Fitting an antibody to a Treponema DUF1667 protein

A protein surface that mixes acidic, basic and nonpolar side chains poses a problem of balance. A binder must cover the nonpolar groups while compensating any charges it strips of water. The site considered here, on a DUF1667 domain-containing protein from Treponema, presents such a mixture, mostly on helix and loops. The binder is an antibody Fv.

Target sequence: METKSLICTACPRGCRLSVKIENENISVSGNKCPKGLSYGKTEAVCPMRILTSTIASSVEGFPRLPVKTSVEVPLKNFSEYMHLIRKLKADSSKMPGDIIVKNFAESGADLIAAGGSL

Starting heavy and light chains: VH: QVQLQQSGPRLVRPSQTLSLTCAISGDSTSSKVTFVSWIRQSPSRGLEWLGRTSSDKTWQNDYAVSVKSRITVNPDTSRNQFTLQLNSVTPEDTALYYCARDGDYDNPTHDEFGYWGQGTLVTVSS VL: QSALTQPASVSGSPGQSITISCTGTSSDVGDLDLVSWYQQHPDKAPKVLLYEVSKRPSGVSSRFSGSKSGNTASLTISGLQAEDQADYHCSSETSSSTIVFGGGTKLTVL

Predicted structure:
Amino acid sequence: METKSLICTACPRGCRLSVKIENENISVSGNKCPKGLSYGKTEAVCPMRILTSTIASSVEGFPRLPVKTSVEVPLKNFSEYMHLIRKLKADSSKMPGDIIVKNFAESGADLIAAGGSL
Amino acid sequence: QVQLQQSGPRLVRPSQTLSLTCAISGDSTSSKVTFVSWIRQSPSRGLEWLGRTSSDKTWQNDYAVSVKSRITVNPDTSRNQFTLQLNSVTPEDTALYYCARDGDYDNPTHDEFGYWGQGTLVTVSS
Amino acid sequence: QSALTQPASVSGSPGQSITISCTGTSSDVGDLDLVSWYQQHPDKAPKVLLYEVSKRPSGVSSRFSGSKSGNTASLTISGLQAEDQADYHCSSETSSSTIVFGGGTKLTVL
């Protein structure tokens, strides 16, 4: 059993929701309208994570460059994100935090260097 | 208005290198990534994607397995041109060759071809 | 031989709806939503109709719609018109970042 607490942003009331997840059943309580029920179920099943990976690098001595998203992104999209990441190459030295791709996959997150390749 | 203009020879001898150029006009590449693919069409094989390159070094070139050992696709961003080189051609490489550019999207993609060149019919024959 | 399977031909009368299928493997079609559709009239370059399965570029009629279920993508043309008589090609970006095409479908408007 997993329980999450979150604030509903579906309307100006800002209801505090309790979401139970048990054997793939999702129940929402604390909502004051049907929009809060729908909001709670959606948020509970849309996990957000930092994506970490590596990309190809042509820098001598550094065949792979570690990368990550600058903020959390939807876990459900990781397959698409990893597909795009396979197409990338670092053609020069990078410092941690350097932007590789801005607004990566229109996610609202940048893909950034997680380590250096000086 | 974006336009792709192709140039190159229409007859190539077997074992030689086929070279084609695709020039893009009516567009700016200074702030956006441009992806260009080469695609050929023949009655026996239909449409066949050959490879892709971009104006941005951050994105790798990709090539079809069937031609990977013989193909090079390169950008020339100073001239807004893209080239195809296919080595060691045979009569089976006879086809109508197109260059194609991705559509105008902020997030680079290369799964769609929004702009196409006029096509160049290349015959490989003695 | 094409990596994606399309019917060789379909036909319909003006005003009807028709559907063209495009079937491949999970790695070619099913795993990602990167299917595109192209219309090609005789002696002309292909023109994009749909991308990312169902997205329609500006200027393409809403009579063209797309879907995908499992390893099969579909193009539906509603309100069939004489001008729709053409070849239709599907393409997909594979899990290996290559592009594959279907064999094409000749649409005849009766």

All structures and outcomes here are computed predictions, with no binding measurements behind them. Residues are numbered sequentially along each chain, not by an antibody scheme. Each candidate is made from, and compared with, the best design so far, called the template.

Candidate 1 carries heavy R52P in CDR-H2. The starting design has no reliable placement on the target, so the partners of heavy Arg52 are unknown. With this mutation, predicted binding suffers. The candidate cannot be placed either, and although proline may strain the backbone, no contacts explain the result.

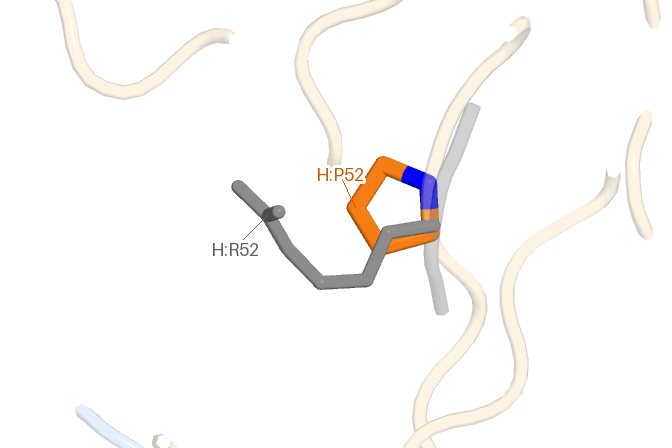
Heavy R52P, with the old binder laid onto the new pose, the old side chain gray and the new one orange; target residues, blue in other close-ups, are too distant to draw. Only one of the repeated predictions is pictured each time, with dashes for its possible hydrogen bonds; the discussion ignores those that don't recur across predictions.

Candidate 2 introduces an acid into CDR-H3 through heavy H110E, replacing a histidine whose contacts are likewise unknown. The mutation is expected to leave the antibody binding less tightly. Its position on the target remains uncertain, so the loss cannot be traced to any particular charge.

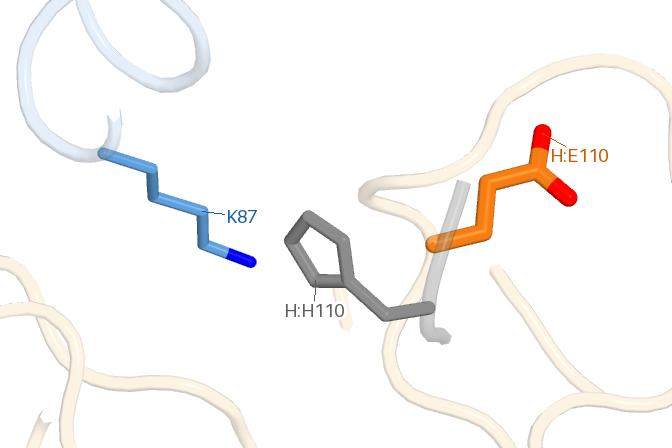
Heavy H110E, shown with target Lys87.

Candidate 3, heavy K57W, exchanges a flexible CDR-H2 lysine with no assigned partner for a bulky aromatic residue. Predicted affinity stands below that of the template. Without a dependable complex, the effects of lost charge and added bulk cannot be separated.

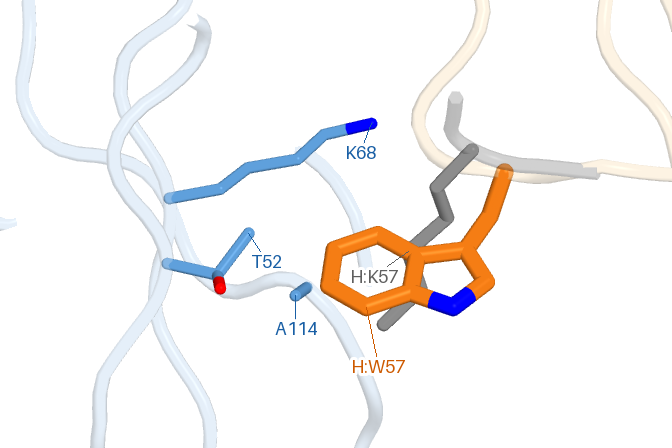
Heavy K57W with target Thr52, Lys68 and Ala114, the old binder laid onto the new pose.

Candidate 4 combines heavy K57S and W59Q in CDR-H2 with light S97F in CDR-L3, all at positions with undefined contacts. For this combination, modelled binding suffers. No trustworthy interface emerges to explain why, and the starting design remains the template.

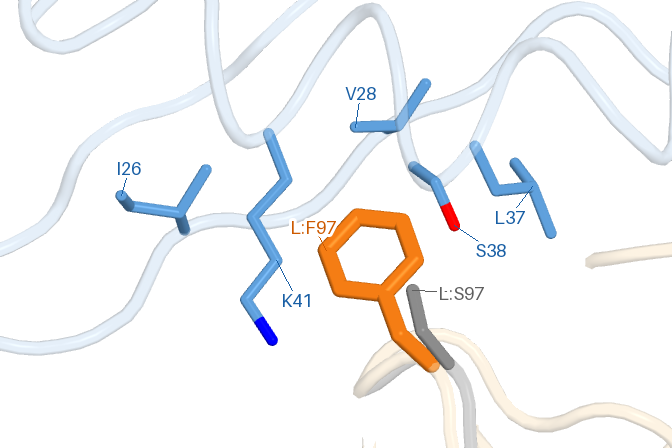
Light S97F with target Ile26, Val28, Leu37, Ser38 and Lys41, the old binder laid onto the new pose.

Candidate 5 carries light T94N, replacing a branched CDR-L3 threonine, whose contacts are unknown, with a small amide. The prediction is that the antibody binds more tightly, and this candidate becomes the template. The complex can now be interpreted, yet light Asn94 only grazes target His83. So faint a contact hardly explains the gain, which may instead come from the shape of the loop.

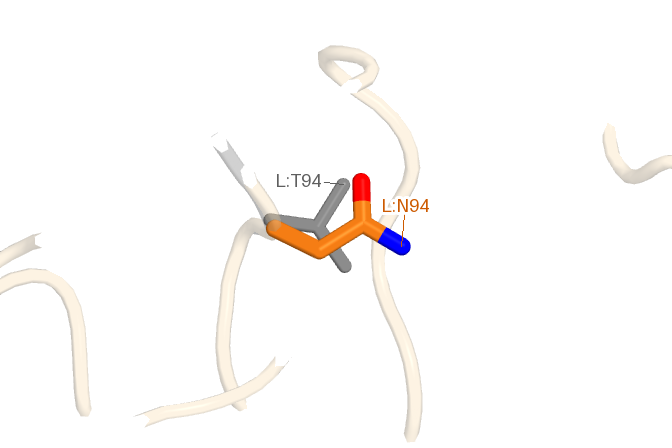
Light T94N, with no target residue near enough to draw.

Candidate 6 makes three heavy mutations, K32Y, R52Q and T109F. In the template, heavy Lys32 in CDR-H1 brushes target Glu106, heavy Arg52 lies near the similarly charged target Lys87, and heavy Thr109 in CDR-H3 forms a backbone hydrogen bond to that lysine. Computed affinity stands far above that of the template, and all three mutations are carried forward.

Heavy Phe109 now rests against target Glu80, His83 and Leu84, while heavy Tyr32 and Gln52 make no lasting contact. Covering the helix with a ring and relieving a repulsion could both contribute, although this candidate cannot apportion the credit. The gain comes despite a new approach between two acids, heavy Asp106 and target Glu106.

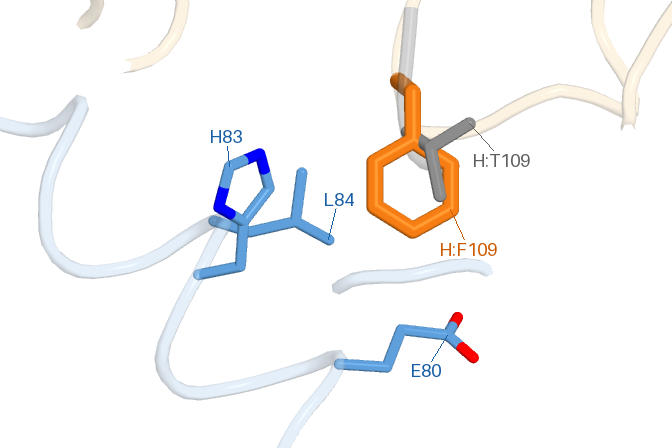
Heavy T109F, shown with target Glu80, His83 and Leu84.

Candidate 7, heavy Q52R, restores arginine where glutamine has no steady partner. On this reversal, predicted binding suffers greatly, and the complex is no longer well defined. The likely cause is renewed repulsion from target Lys87, which suggests that a residue can be useful simply by being neutral. Proline also removes the charge in candidate 1, but presumably at a structural cost that glutamine avoids.

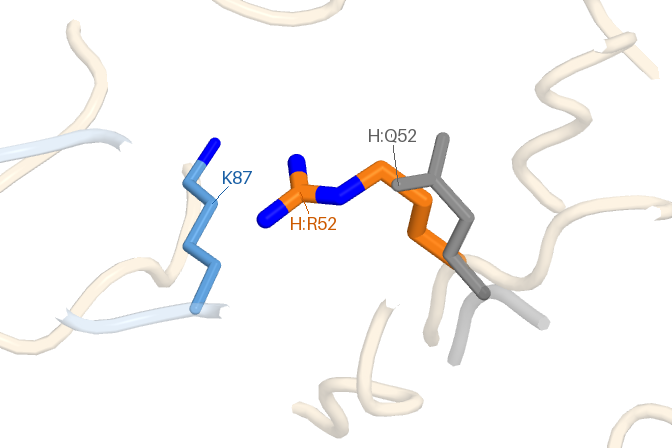
Heavy Q52R, shown with target Lys87.

Candidate 8 makes light S97F alone, at a serine that lies against target Lys87. The mutation is expected to leave the antibody binding much less tightly. No reliable placement survives, plausibly because a phenyl ring cannot fit the space that serine occupies beside the lysine.

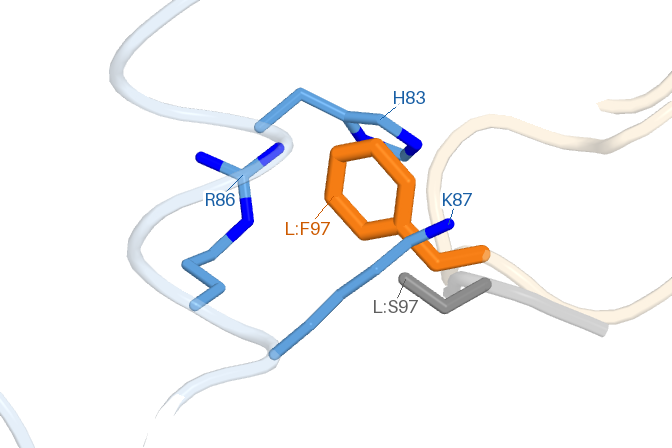
Light S97F laid onto the template's pose, with target His83, Arg86 and Lys87.

Candidate 9 combines heavy W59N, heavy F109D and light L34Q. Heavy Trp59 covers target Lys87, Leu88 and Val101, heavy Phe109 covers target Glu80, His83 and Leu84, and light Leu34 in CDR-L1 just reaches target His83. Predicted affinity stands far below that of the template, and the new contacts cannot be assigned. Replacing three hydrophobic side chains with polar ones probably sacrifices packing, but no single mutation can be blamed.

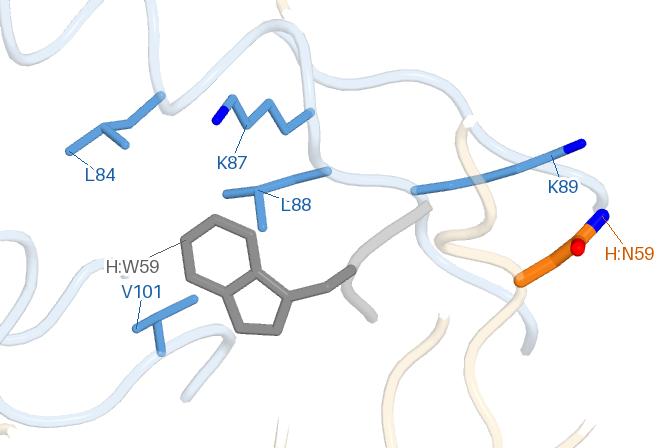
Heavy W59N laid onto the template's pose, with target Leu84, Lys87, Leu88, Lys89 and Val101.

Candidate 10 carries light D31Y, at a CDR-L1 aspartate with no persistent target contact. With this mutation, modelled binding improves, and the candidate becomes the template. Light Tyr31 lies against target His83 and forms hydrogen bonds to both that histidine and target Arg86. Nearby, light Leu32 gains packing with target Ser79 and Glu80, and light Glu93 with target His83, although heavy Gln60 loses a hydrogen bond to the backbone of target Arg86. Tyrosine seems to suit this polar stretch of helix because it offers a flat ring tipped with a hydroxyl.

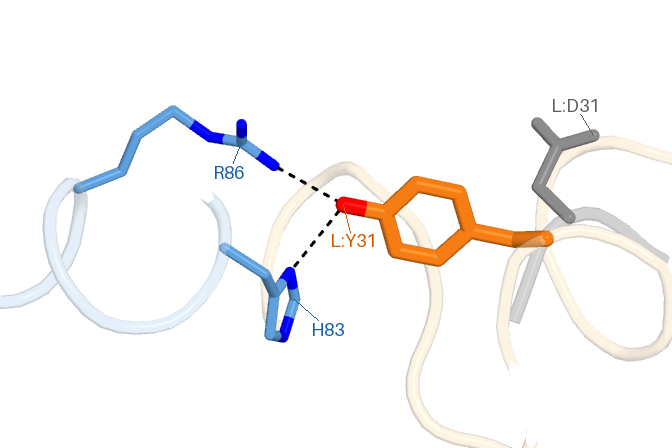
Light D31Y, shown with target His83 and Arg86.

Candidate 11, light Y31W, substitutes another aromatic residue for the tyrosine that engages target His83 and Arg86. The antibody is predicted to bind much less tightly, and its placement becomes uncertain. Tryptophan is wider and lacks the hydroxyl, so it probably cannot reproduce the same fit and hydrogen bonds.

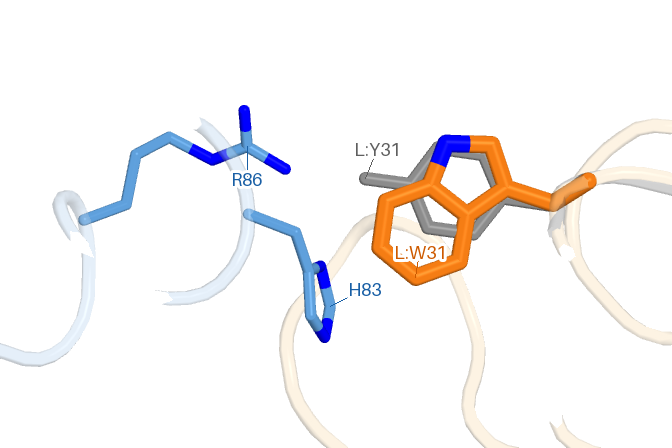
Light Y31W laid onto the template's pose, with target His83 and Arg86.

Candidate 12 combines heavy W59K, heavy P108F and light E93Y. Heavy Trp59 sits against target Leu84, Lys87, Leu88 and Val101, and heavy Pro108 in CDR-H3 against target Ala105 and Glu106. Light Glu93 in CDR-L3 meets target His83 through packing and a hydrogen bond, and forms a salt bridge with target Lys87. Computed affinity after these mutations stands far below that of the template, with no dependable complex. Lost packing, crowding and a broken salt bridge are all plausible causes, and they cannot be separated here.

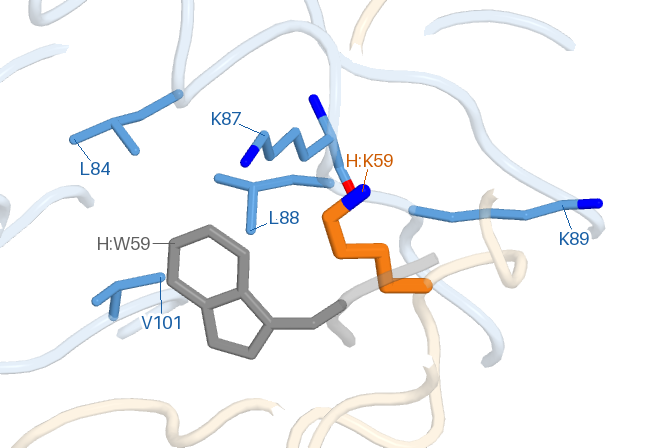
Heavy W59K laid onto the template's pose, with target Leu84, Lys87, Leu88, Lys89 and Val101.

Candidate 13, light Y31L, puts an aliphatic side chain in place of the tyrosine bonded to target His83 and Arg86. Here predicted binding suffers greatly. Light Leu31 finds no steady partner, and the antibody shifts. Heavy Phe35 comes against target Leu84, but heavy Lys57 loses its packing and salt bridge with target Asp91, and heavy Gln60 loses its hydrogen bond to the backbone of target Leu88. Taken together, aspartate, tryptophan and leucine suggest that this position needs both the shape and the hydroxyl of tyrosine.

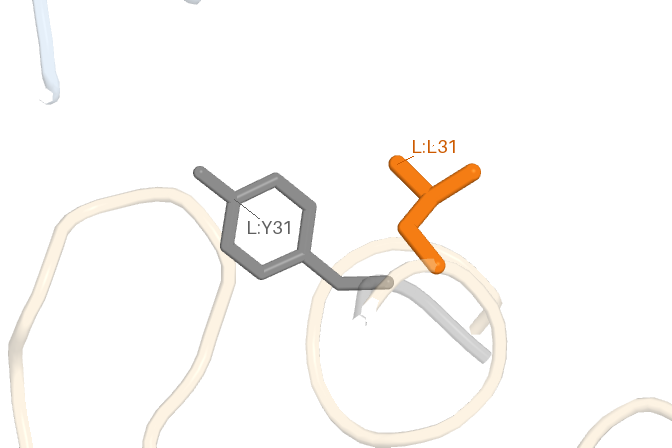
Light Y31L, with the old binder laid onto the new pose and no target residue near enough to draw.

Candidate 14 makes heavy K57S alone, shortening the residue that lies against target Asp91 and pairs with its charge. The mutation is expected to leave the antibody binding less tightly. Heavy Ser57 still reaches the aspartate through a hydrogen bond, but this apparently does not replace the salt bridge and packing of lysine. Tryptophan, in candidate 3, also lacks the positive charge.

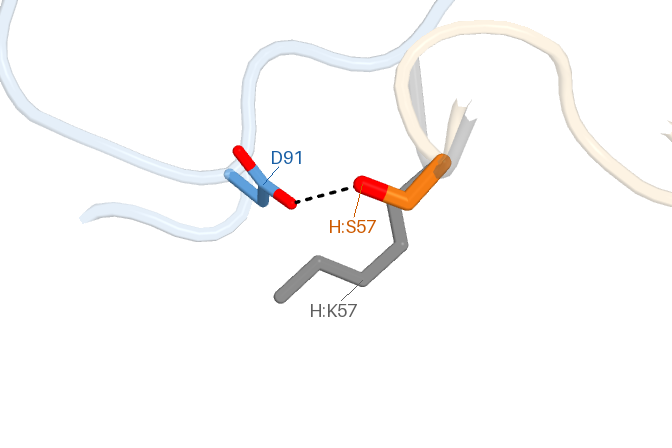
Heavy K57S, shown with target Asp91.

Candidate 15, light N94Q, adds one methylene to the amide side chain that skims target His83. Predicted affinity stands far below that of the template, and the antibody can no longer be placed reliably. The contacts do not account for so large an effect. Since both threonine and glutamine fare worse, asparagine may support a particular conformation of CDR-L3.

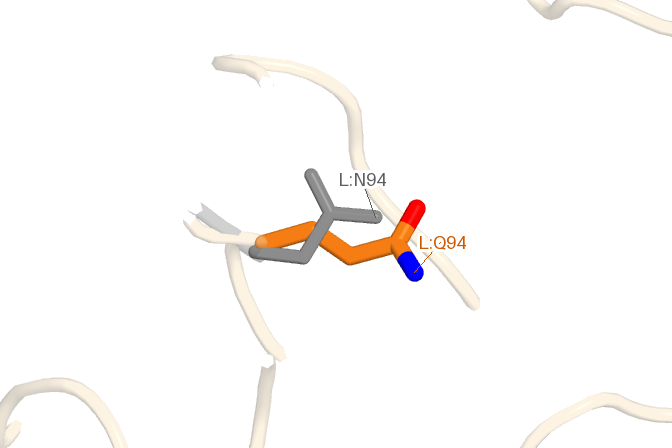
Light N94Q laid onto the template's pose, with no target residue near enough to draw.

The best design overall is candidate 10, which carries heavy K32Y, R52Q and T109F with light D31Y and T94N. It is predicted to bind far better than the starting design, and its interface is modelled with confidence.

Final heavy and light chains: VH: QVQLQQSGPRLVRPSQTLSLTCAISGDSTSSYVTFVSWIRQSPSRGLEWLGQTSSDKTWQNDYAVSVKSRITVNPDTSRNQFTLQLNSVTPEDTALYYCARDGDYDNPFHDEFGYWGQGTLVTVSS VL: QSALTQPASVSGSPGQSITISCTGTSSDVGYLDLVSWYQQHPDKAPKVLLYEVSKRPSGVSSRFSGSKSGNTASLTISGLQAEDQADYHCSSENSSSTIVFGGGTKLTVL

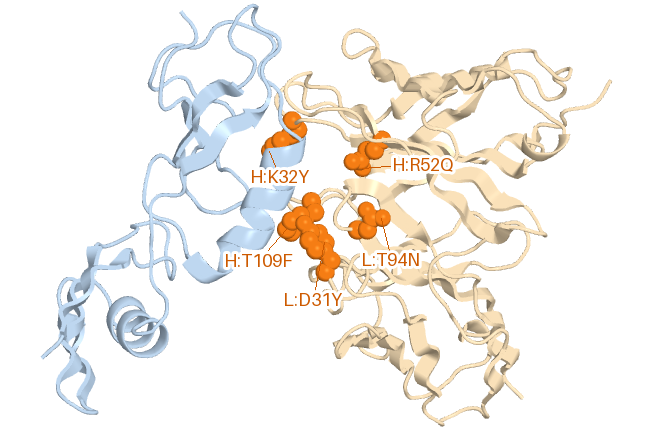
The whole final complex, with the target pale blue, the binder pale orange and side chains that differ from the start shown as orange spheres.

Against this target, the predictions favor aromatic packing surrounded by matched polar groups. Along the helix, they favor light Tyr31 against target His83 and Arg86, accompanied by heavy Phe109 over target Glu80, His83 and Leu84 and by the nonpolar light Leu32 and Leu34. Heavy Trp59 covers the patch around target Leu88 and Val101, and heavy Pro108 meets target Ala105 and Glu106. Opposite charges pair heavy Lys57 with target Asp91 and light Glu93 with target Lys87. The backbones of heavy Thr58, heavy Gln60 and light Ser95 add hydrogen bonds to target Lys89, Lys87 and Arg86, respectively. Among these binder residues, only light Tyr31 and heavy Lys57 are tested by single mutations.

The predictions also favor neutral glutamine at heavy 52, asparagine at light 94 and a small side chain at light 97. They disfavor arginine or a bulky ring at the first and last of these positions, respectively, both near target Lys87, as well as making the hydrophobic contacts polar together. Even conservative exchanges at light 31 and 94 are predicted to cost much of the binding.